The target is the hydrogenase maturation protease from Desulfobulbus.

Target sequence: MHISHKTNTLSFTPAVVIFGCGNVLLGDDGFGPAVITRLLDFNLPASVSTVDVGTGIREYLLDYLMLPELRPAFLIVIDVDVEGDGPPGEVRVCSPVDLPARKIHDFSLHQFPTVNLLRELQEVTGVPVAVLLARPPVPMDGFGLELSPVIAAAVEPACQQICRLIAPFVAPEAVLS

Starting binder sequence: MVELLKQAIEKLKKYSISNIKSVFITIKNLIDEFGVGFFSDSELEDAELDKDWFISRLEEALEYFEERQ

The two are predicted to dock like this:
Amino acid sequence: MHISHKTNTLSFTPAVVIFGCGNVLLGDDGFGPAVITRLLDFNLPASVSTVDVGTGIREYLLDYLMLPELRPAFLIVIDVDVEGDGPPGEVRVCSPVDLPARKIHDFSLHQFPTVNLLRELQEVTGVPVAVLLARPPVPMDGFGLELSPVIAAAVEPACQQICRLIAPFVAPEAVLS
Amino acid sequence: MVELLKQAIEKLKKYSISNIKSVFITIKNLIDEFGVGFFSDSELEDAELDKDWFISRLEEALEYFEERQ
């Protein structure tokens, strides 16, 4: 339970939650999970929770809408953008309001109800949300155990981008202070 | 199928997956296309569906297909 209470006070929430979306057996749809797996090597602070949600992000978002005590201070969602305009392998960060509402495919973030839930979460609760997207080179074509070369190469830059994004929410611990 | 299952098992051992439902569905659909009902739909609702259990089941599927090559 990486997003459960980190303290015994009722007023605290986890500082950052990072969701990796996608299916590791469907080629480049495994990008989000691959980033989550790579982040395990980064020694992130305990206040940062990383979760490979597969294609099940909707239930987490509904919990955040209904249960204020579960809400993080910052939410990062990692997925692929099959319909974006950028060059293949490009990693970009956007707000949920910048995502087209008409992306309704697969089990990932780009399903219409999921995009609407991210927007609703941000608008209703005020939780800031960043969406990190990588552009795959071709349409994903079913079963595949490997990321394409350009998406595999995007994993490390995505992790570095995430470290930049979380820095304001995780102050360096002054162990001698 | 055999090589595919071997590679899927190795990938699952490498990844930190907290929810395996989509991976389970993907594998089940692939095996079902071969006409073998190795995994049931009711297993998706099992409270004990976890990564270690799933890997163990995949190893059973691997042995099944290896014996039929």

All structures and binding effects here are computed predictions, not measurements.

The first mutant of the binder is p.Tyr15Phe/p.Ile27His. In the starting sequence, which is the initial working design, loop residue Tyr15 rests on target Val24, Pro33 and Ala34, and Ile27 in helix 2 lies against target Leu25. When the pair is introduced, the predicted complex is much weaker. No reliable pose emerges. Burying polar histidine against leucine is a plausible cost, but the lost tyrosine hydroxyl may also matter.

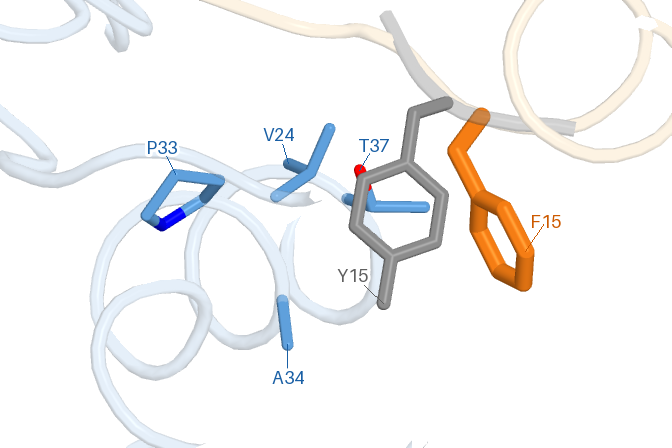
The p.Tyr15Phe site near target Val24, Pro33 and Ala34, with the mutant laid onto the earlier pose, the old side chain gray, the new one orange and target residues blue. Throughout, dashed lines are the polar contacts of just the one model drawn; the text counts only contacts that most of the models share.

Mutant p.Ser22Asn/p.Val23Gln alters helix 2. Ser22 touches target Thr55 and hydrogen-bonds through its backbone to target Asn23, while Val23 contacts target Leu25. The computed verdict is about neutral for binding. Asn22 keeps the serine's contacts and hydrogen-bonds to Thr55, and Gln23 reaches both Asn23 and Leu25 of the target. These polar side chains appear to fit without a net benefit, and the working design stays.

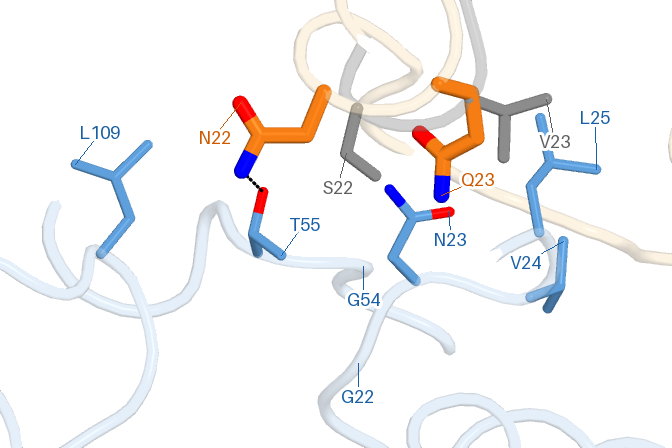
The p.Ser22Asn/p.Val23Gln sites beside target Asn23, Leu25 and Thr55.

Consider p.Tyr15Asn/p.Ile17Gln, which replaces the ring lying on target Val24, Pro33 and Ala34 and the isoleucine lying on target Val24 and Asp52. It is predicted to worsen binding. The mutant cannot be placed with confidence. Two amides probably cover this largely nonpolar patch poorly, though their separate effects are unknown.

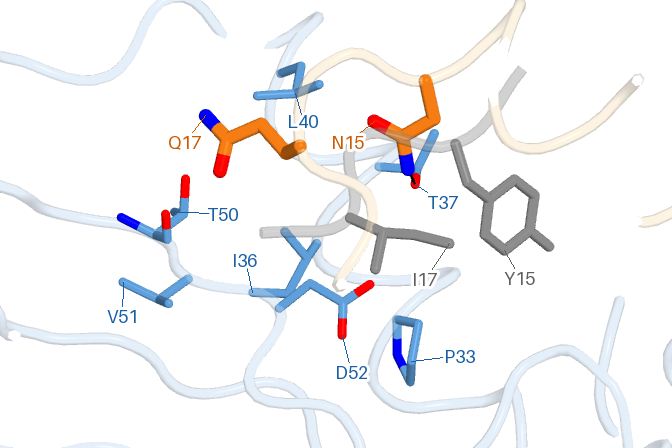
The p.Tyr15Asn/p.Ile17Gln sites with target Pro33, Thr37 and Asp52.

In p.Ala8Gly/p.Asn19His/p.Val23Asn, the outgoing Ala8 grazes target Leu25 and Leu145, Asn19 grazes target Asp52 and Val53, and Val23 sits on target Leu25. Assessed against the target, the mutant shows a loss in predicted affinity. Its pose is too uncertain to yield contacts. Glycine may loosen helix 1, and a short amide may suit Leu25 poorly, but no single cause is isolated.

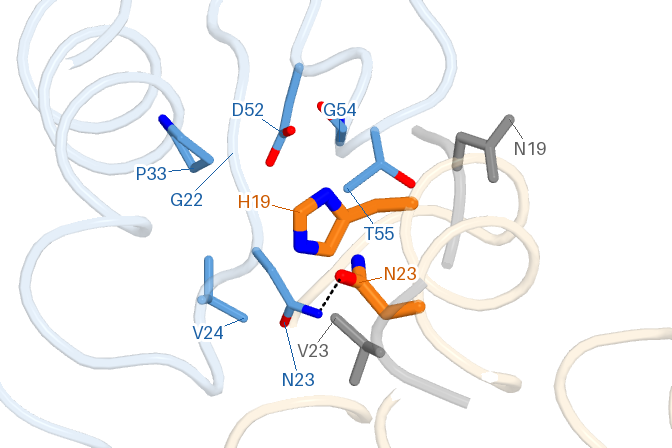
The p.Asn19His and p.Val23Asn sites near target Asn23, Val24 and Asp52.

Mutant p.Leu4Lys changes a helix 1 residue that leans on target Phe143. Against the working design, it wins on predicted affinity. Lys4 still leans on Phe143, so the contacts alone do not explain the gain. Lysine's methylene chain can cover an aromatic ring while its charged tip stays in water or interacts with the ring face, which may suit this spot. This mutant becomes the working design.

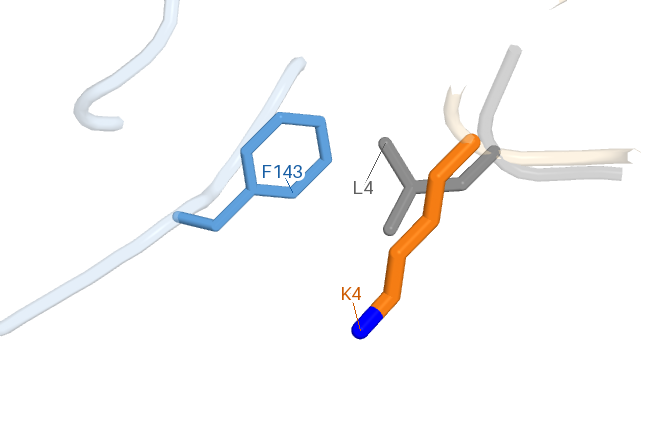
The p.Leu4Lys site beside target Phe143.

Next is p.Gln7Lys/p.Asn19Gln/p.Val23Ile. Gln7 in helix 1 contacts target Leu145, Asn19 skims target Val53, Gly54 and Gly56, and Val23 meets target Leu25. With these substitutions, the modelled complex is much weaker. Lys7 retains Leu145, Gln19 settles on target Asp52, and Ile23 adds target Asn23. The pose shifts: binder Tyr15 leaves target Pro33 and Ala34 and hydrogen-bonds to Asp52, binder Lys11 loses its hydrogen bond to the Leu145 backbone, and the binder Ser22 backbone gains one to target Thr55. The new polar contacts seem a poor trade for the old ones.

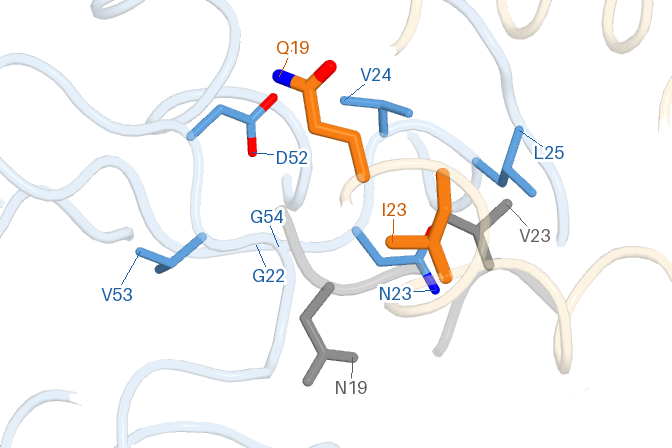
The p.Val23Ile and p.Asn19Gln sites with target Asn23, Leu25 and Asp52.

Mutant p.Ser16Ala/p.Ser18Gly/p.Asn19Gln reworks the binder loop. Ser16 brushes target Asp52, Ser18 hydrogen-bonds to the Asp52 backbone and to target Tyr60, and Asn19 lies lightly along target Val53, Gly54 and Gly56. The computed verdict is destabilizing for binding. The Ala16 backbone bonds to target Thr37 and Gln19 rests on Val53, but Gly18 only grazes Asp52. Binder Ile17 lets go of target Val24 and Asp52, and binder Ser22 loses a hydrogen bond to target Thr55. Together, the substitutions appear to unseat the loop.

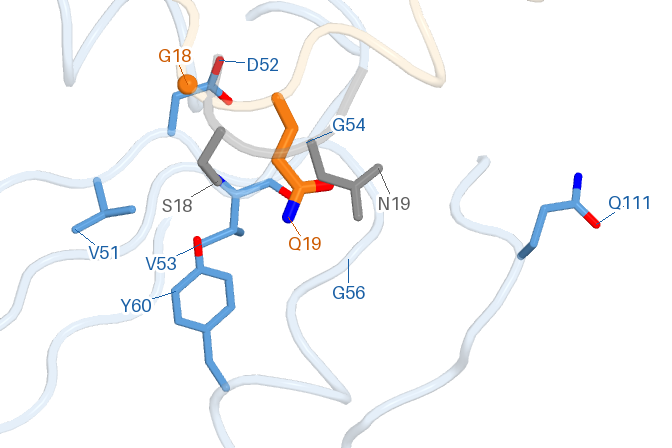
The p.Asn19Gln and p.Ser18Gly sites near target Asp52, Val53 and Tyr60.

Take p.Gln7Lys/p.Asn19Gln, where Gln7 lies on target Leu145 and Asn19 has only glancing contact with target Val53, Gly54 and Gly56. The pair is expected to worsen binding greatly. Lys7 stays on Leu145, Gln19 hydrogen-bonds to the target Asp52 backbone, and binder Val23 picks up target Asn23. Again binder Tyr15 abandons target Pro33 and Ala34 for Asp52, and binder Lys11 loses its bond to the Leu145 backbone. This rearrangement therefore does not require Ile23. The longer amide at position 19 may pull the loop out of place.

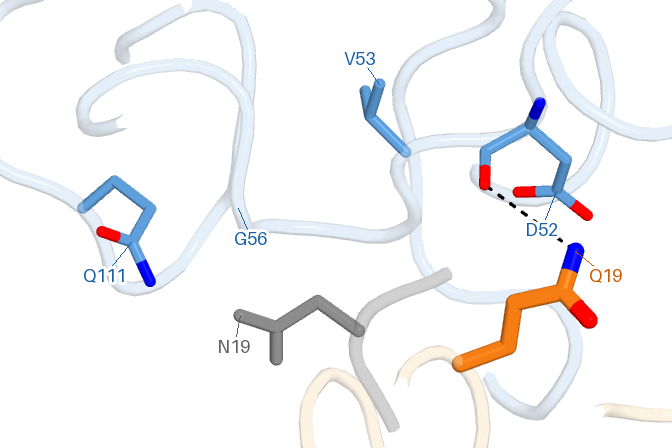
The p.Asn19Gln site beside target Asp52, Val53 and Gly56.

Mutant p.Lys21Glu/p.Val23Ile reverses the charge of Lys21, which has no lasting target contact, and enlarges Val23, which touches target Leu25. It gives a loss in predicted affinity. Glu21 remains clear of the target and Ile23 remains on Leu25, so the contacts offer no explanation.

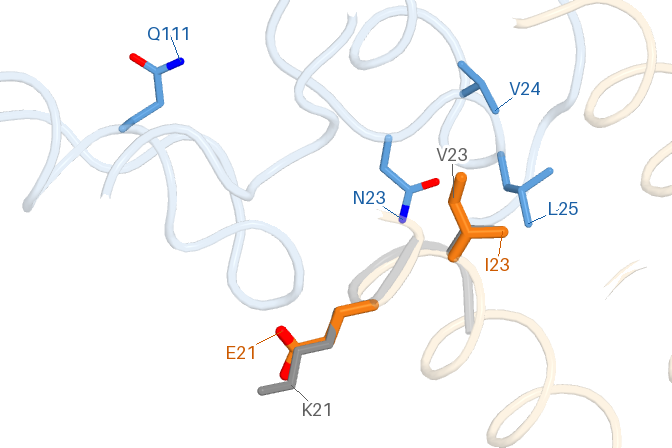
The p.Val23Ile and p.Lys21Glu sites with target Asn23, Leu25 and Gln111.

Mutant p.Val23Ile adds a single carbon to the side chain facing target Leu25. Against the working design, it loses on predicted affinity. Ile23 keeps Leu25, but binder Ile17 comes off target Val24 and binder Ser22 loses its hydrogen bond to target Thr55. Since glutamine was tolerated here alongside Asn22, the trouble is probably isoleucine's stiff, branched bulk rather than length alone.

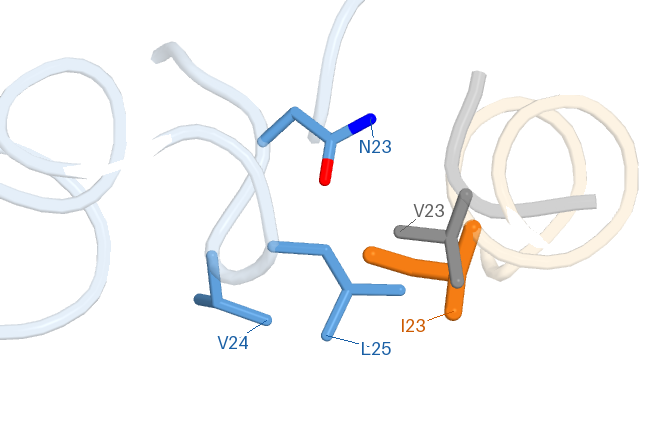
The p.Val23Ile site beside target Asn23, Val24 and Leu25.

In p.Gln7Lys/p.Lys21Glu, Gln7 starts on target Leu145 and Lys21 has no stable partner on the target. When both are replaced, the predicted complex is tighter. Lys7 lies on Leu145 and Glu21 makes no steady contact. The contacts do not account for the gain, and neither substitution can be credited alone. The contrast with p.Gln7Lys/p.Asn19Gln does point toward Gln19 as the likelier source of that earlier loss. Both substitutions enter the working design.

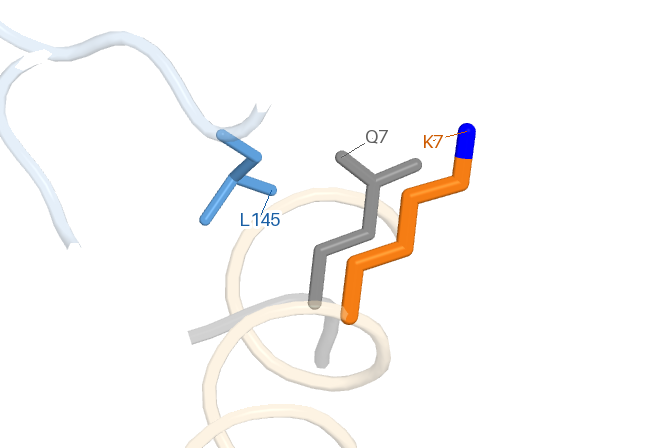
The p.Gln7Lys site beside target Leu145.

Mutant p.Ser18Gly/p.Asn19Gln/p.Val23Ile removes the serine bonded to target Asp52 and Tyr60, the asparagine skimming target Val53, Gly54 and Gly56, and the valine on target Leu25. The computed verdict is strongly destabilizing for binding. No dependable pose is found. Ile23 was unfavorable alone and Gln19 has accompanied losses, so their costs may be compounding.

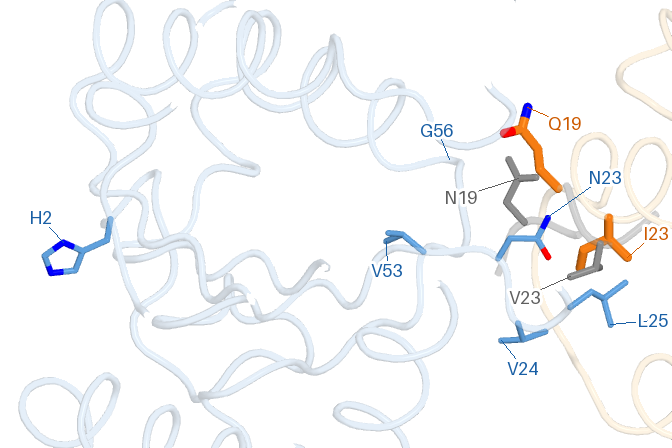
The p.Val23Ile and p.Asn19Gln sites near target Leu25, Val53 and Gly56.

Consider p.Ser18Gly/p.Val23Ile. Ser18 bonds to the target Asp52 backbone through both its backbone and its hydroxyl, and also bonds to target Tyr60, while Val23 rests on target Leu25. The pair is predicted to worsen binding greatly. Gly18 preserves the backbone pairing with Asp52 but has no hydroxyl to offer, and Ile23 spreads over target Val24 and Leu25. Losing the hydroxyl may be costly when isoleucine also crowds the nearby helix.

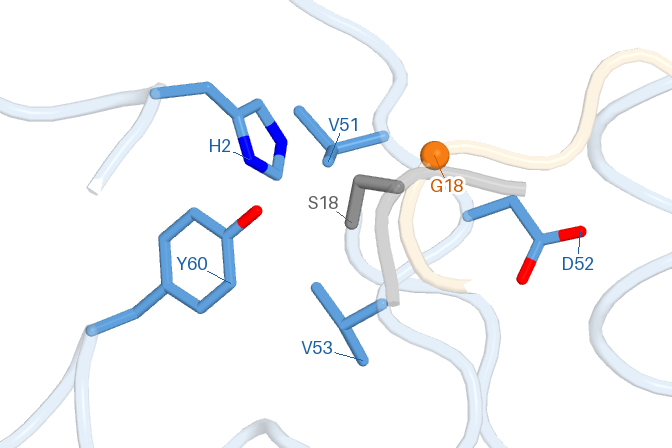
The p.Ser18Gly site with target Asp52, Val53 and Tyr60.

Mutant p.Ser18Gly/p.Ser22Gly/p.Ser40Glu replaces three serines. Ser18 hydrogen-bonds to target Asp52 and Tyr60. Ser22 bonds to target Asn23 and Thr55 and lies against Thr55 and target His110, and Ser40 sits in a loop with no persistent target contact. The result is a gain in predicted affinity. Gly18 keeps the backbone pairing with Asp52, the Gly22 backbone bonds to both Asn23 and Thr55, and Glu40 stays off the target. Binder Ile17 loses target Val24. The glycines may let the main chain settle closer, although Gly18 appeared in losing mutants with other partners and nothing here is isolated. All three substitutions join the working design.

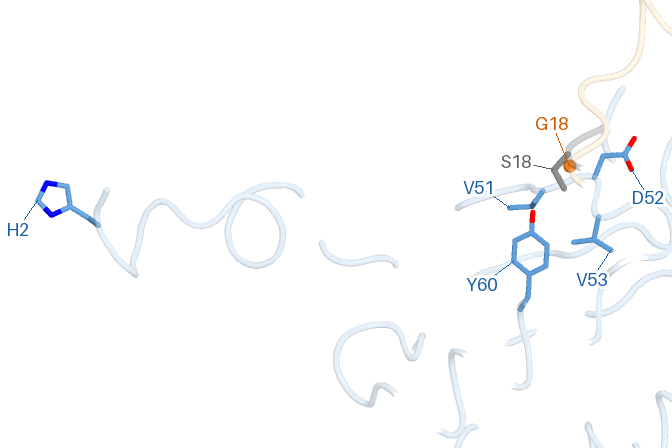
The p.Ser18Gly site near target Val51, Asp52 and Tyr60.

Mutant p.Val23Ile now tests the residue on target Leu25 with Gly22 next door. Against the working design, it loses on predicted affinity. Ile23 touches target Asn23 as well as Leu25. The added contact brings no benefit, consistent with an awkward fit for isoleucine in both backgrounds.

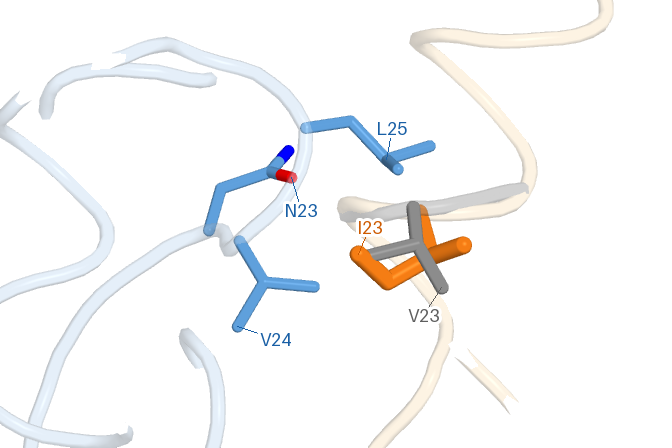
The p.Val23Ile site with target Asn23, Val24 and Leu25.

Mutant p.Ile25Phe/p.Phe38Ala/p.Asp52Ser changes binder Ile25 in helix 2, Phe38 in a loop and the binder's own Asp52 in helix 4, none of which steadily touches the target. With these introduced, the modelled complex is weaker. The new residues make no steady contact either, leaving the loss unexplained at the interface. Altered packing within the binder is one possibility.

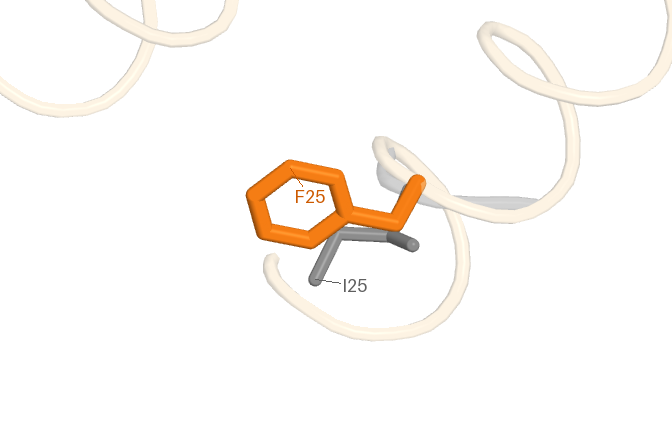
The p.Ile25Phe site, with no target residue close enough to be drawn.

In p.Asn19Gln/p.Ile27Leu/p.Glu48Leu, Asn19 starts against target Gly56, Ile27 against target Leu25, and Glu48 in a loop without lasting target contact. The computed verdict is destabilizing for binding. Gln19 gives up Gly56 and merely brushes target Asp52 and Gly54. Leu27 keeps Leu25, and Leu48 stays off the target. The lost Gly56 contact fits a preference for the shorter amide, though the other substitutions may contribute.

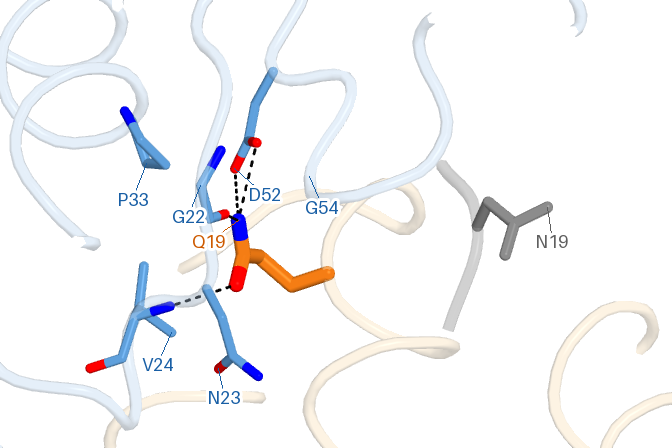
The p.Asn19Gln site near target Asp52 and Gly54, with the old binder laid onto the new pose.

Take p.Ser16Ala/p.Val23Ile, where Ser16 grazes target Asp52 and Val23 sits on target Leu25. The pair is expected to worsen binding. Ala16 and Ile23 keep those contacts, and binder Tyr15 gains a hydrogen bond to Asp52. However, binder Lys7 leaves target Leu145 and binder Gly18 loses its backbone pairing with Asp52. Isoleucine could account for the loss, so the effect of Ala16 remains open.

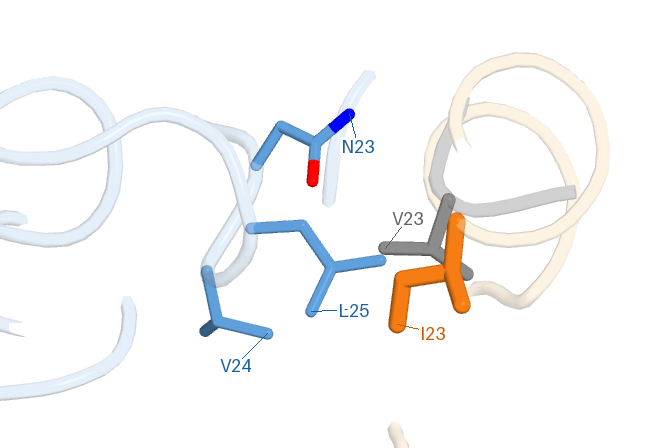
The p.Val23Ile site among target Asn23, Val24 and Leu25.

The best design overall is p.Leu4Lys/p.Gln7Lys/p.Ser18Gly/p.Lys21Glu/p.Ser22Gly/p.Ser40Glu. Its predicted binding is far better than that of the starting binder, and its interface is modelled with confidence.

Final binder sequence: MVEKLKKAIEKLKKYSIGNIEGVFITIKNLIDEFGVGFFEDSELEDAELDKDWFISRLEEALEYFEERQ

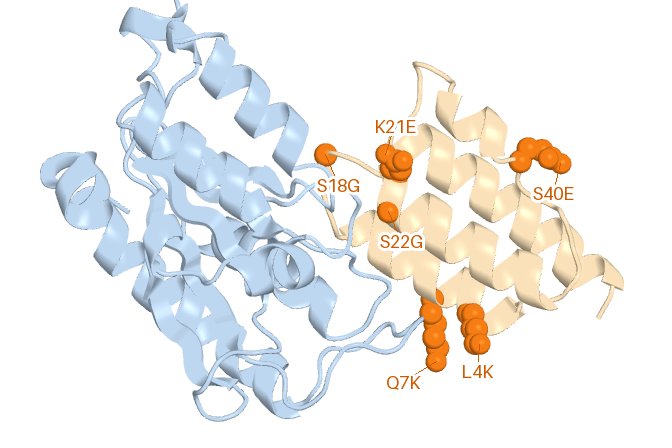
The whole final complex, with the target pale blue, the binder pale orange and side chains that differ from the start shown as orange spheres.

For this target, the predictions favor nonpolar coverage of Val24, Leu25, Phe143 and Leu145, combined with backbone hydrogen bonds. Binder helix 1 does well with long lysines: Lys4 on target Phe143, Lys7 on target Leu145, and Lys11 on target Val24 and Leu145, with a bond to the Leu145 backbone. Only Lys4 is shown to help by itself. In helix 2, binder Val23, Thr26 and Ile27 cover target Leu25, Thr26 also bonds to target Asn23, and Leu30 meets target Phe143.

In the binder loop, the favored arrangement keeps Tyr15 on target Val24, Pro33 and Ala34, Ile17 on target Asp52 and Asn19 on target Gly56. Binder positions 18 and 22 contribute through their backbones, the first to target Asp52 and the second to target Asn23 and Thr55. Glycine suits them in the combination that includes Glu40, but is not a general improvement at 18.

The predictions most clearly disfavor isoleucine at binder position 23. Glutamine at 19 appears only in losing mutants, as do polar replacements at 15, 17 and 27, although none is tested alone. A new hydrogen bond to target Asp52 is no sign of progress when it comes at the expense of Tyr15's nonpolar seat or Lys11's hold on the Leu145 backbone.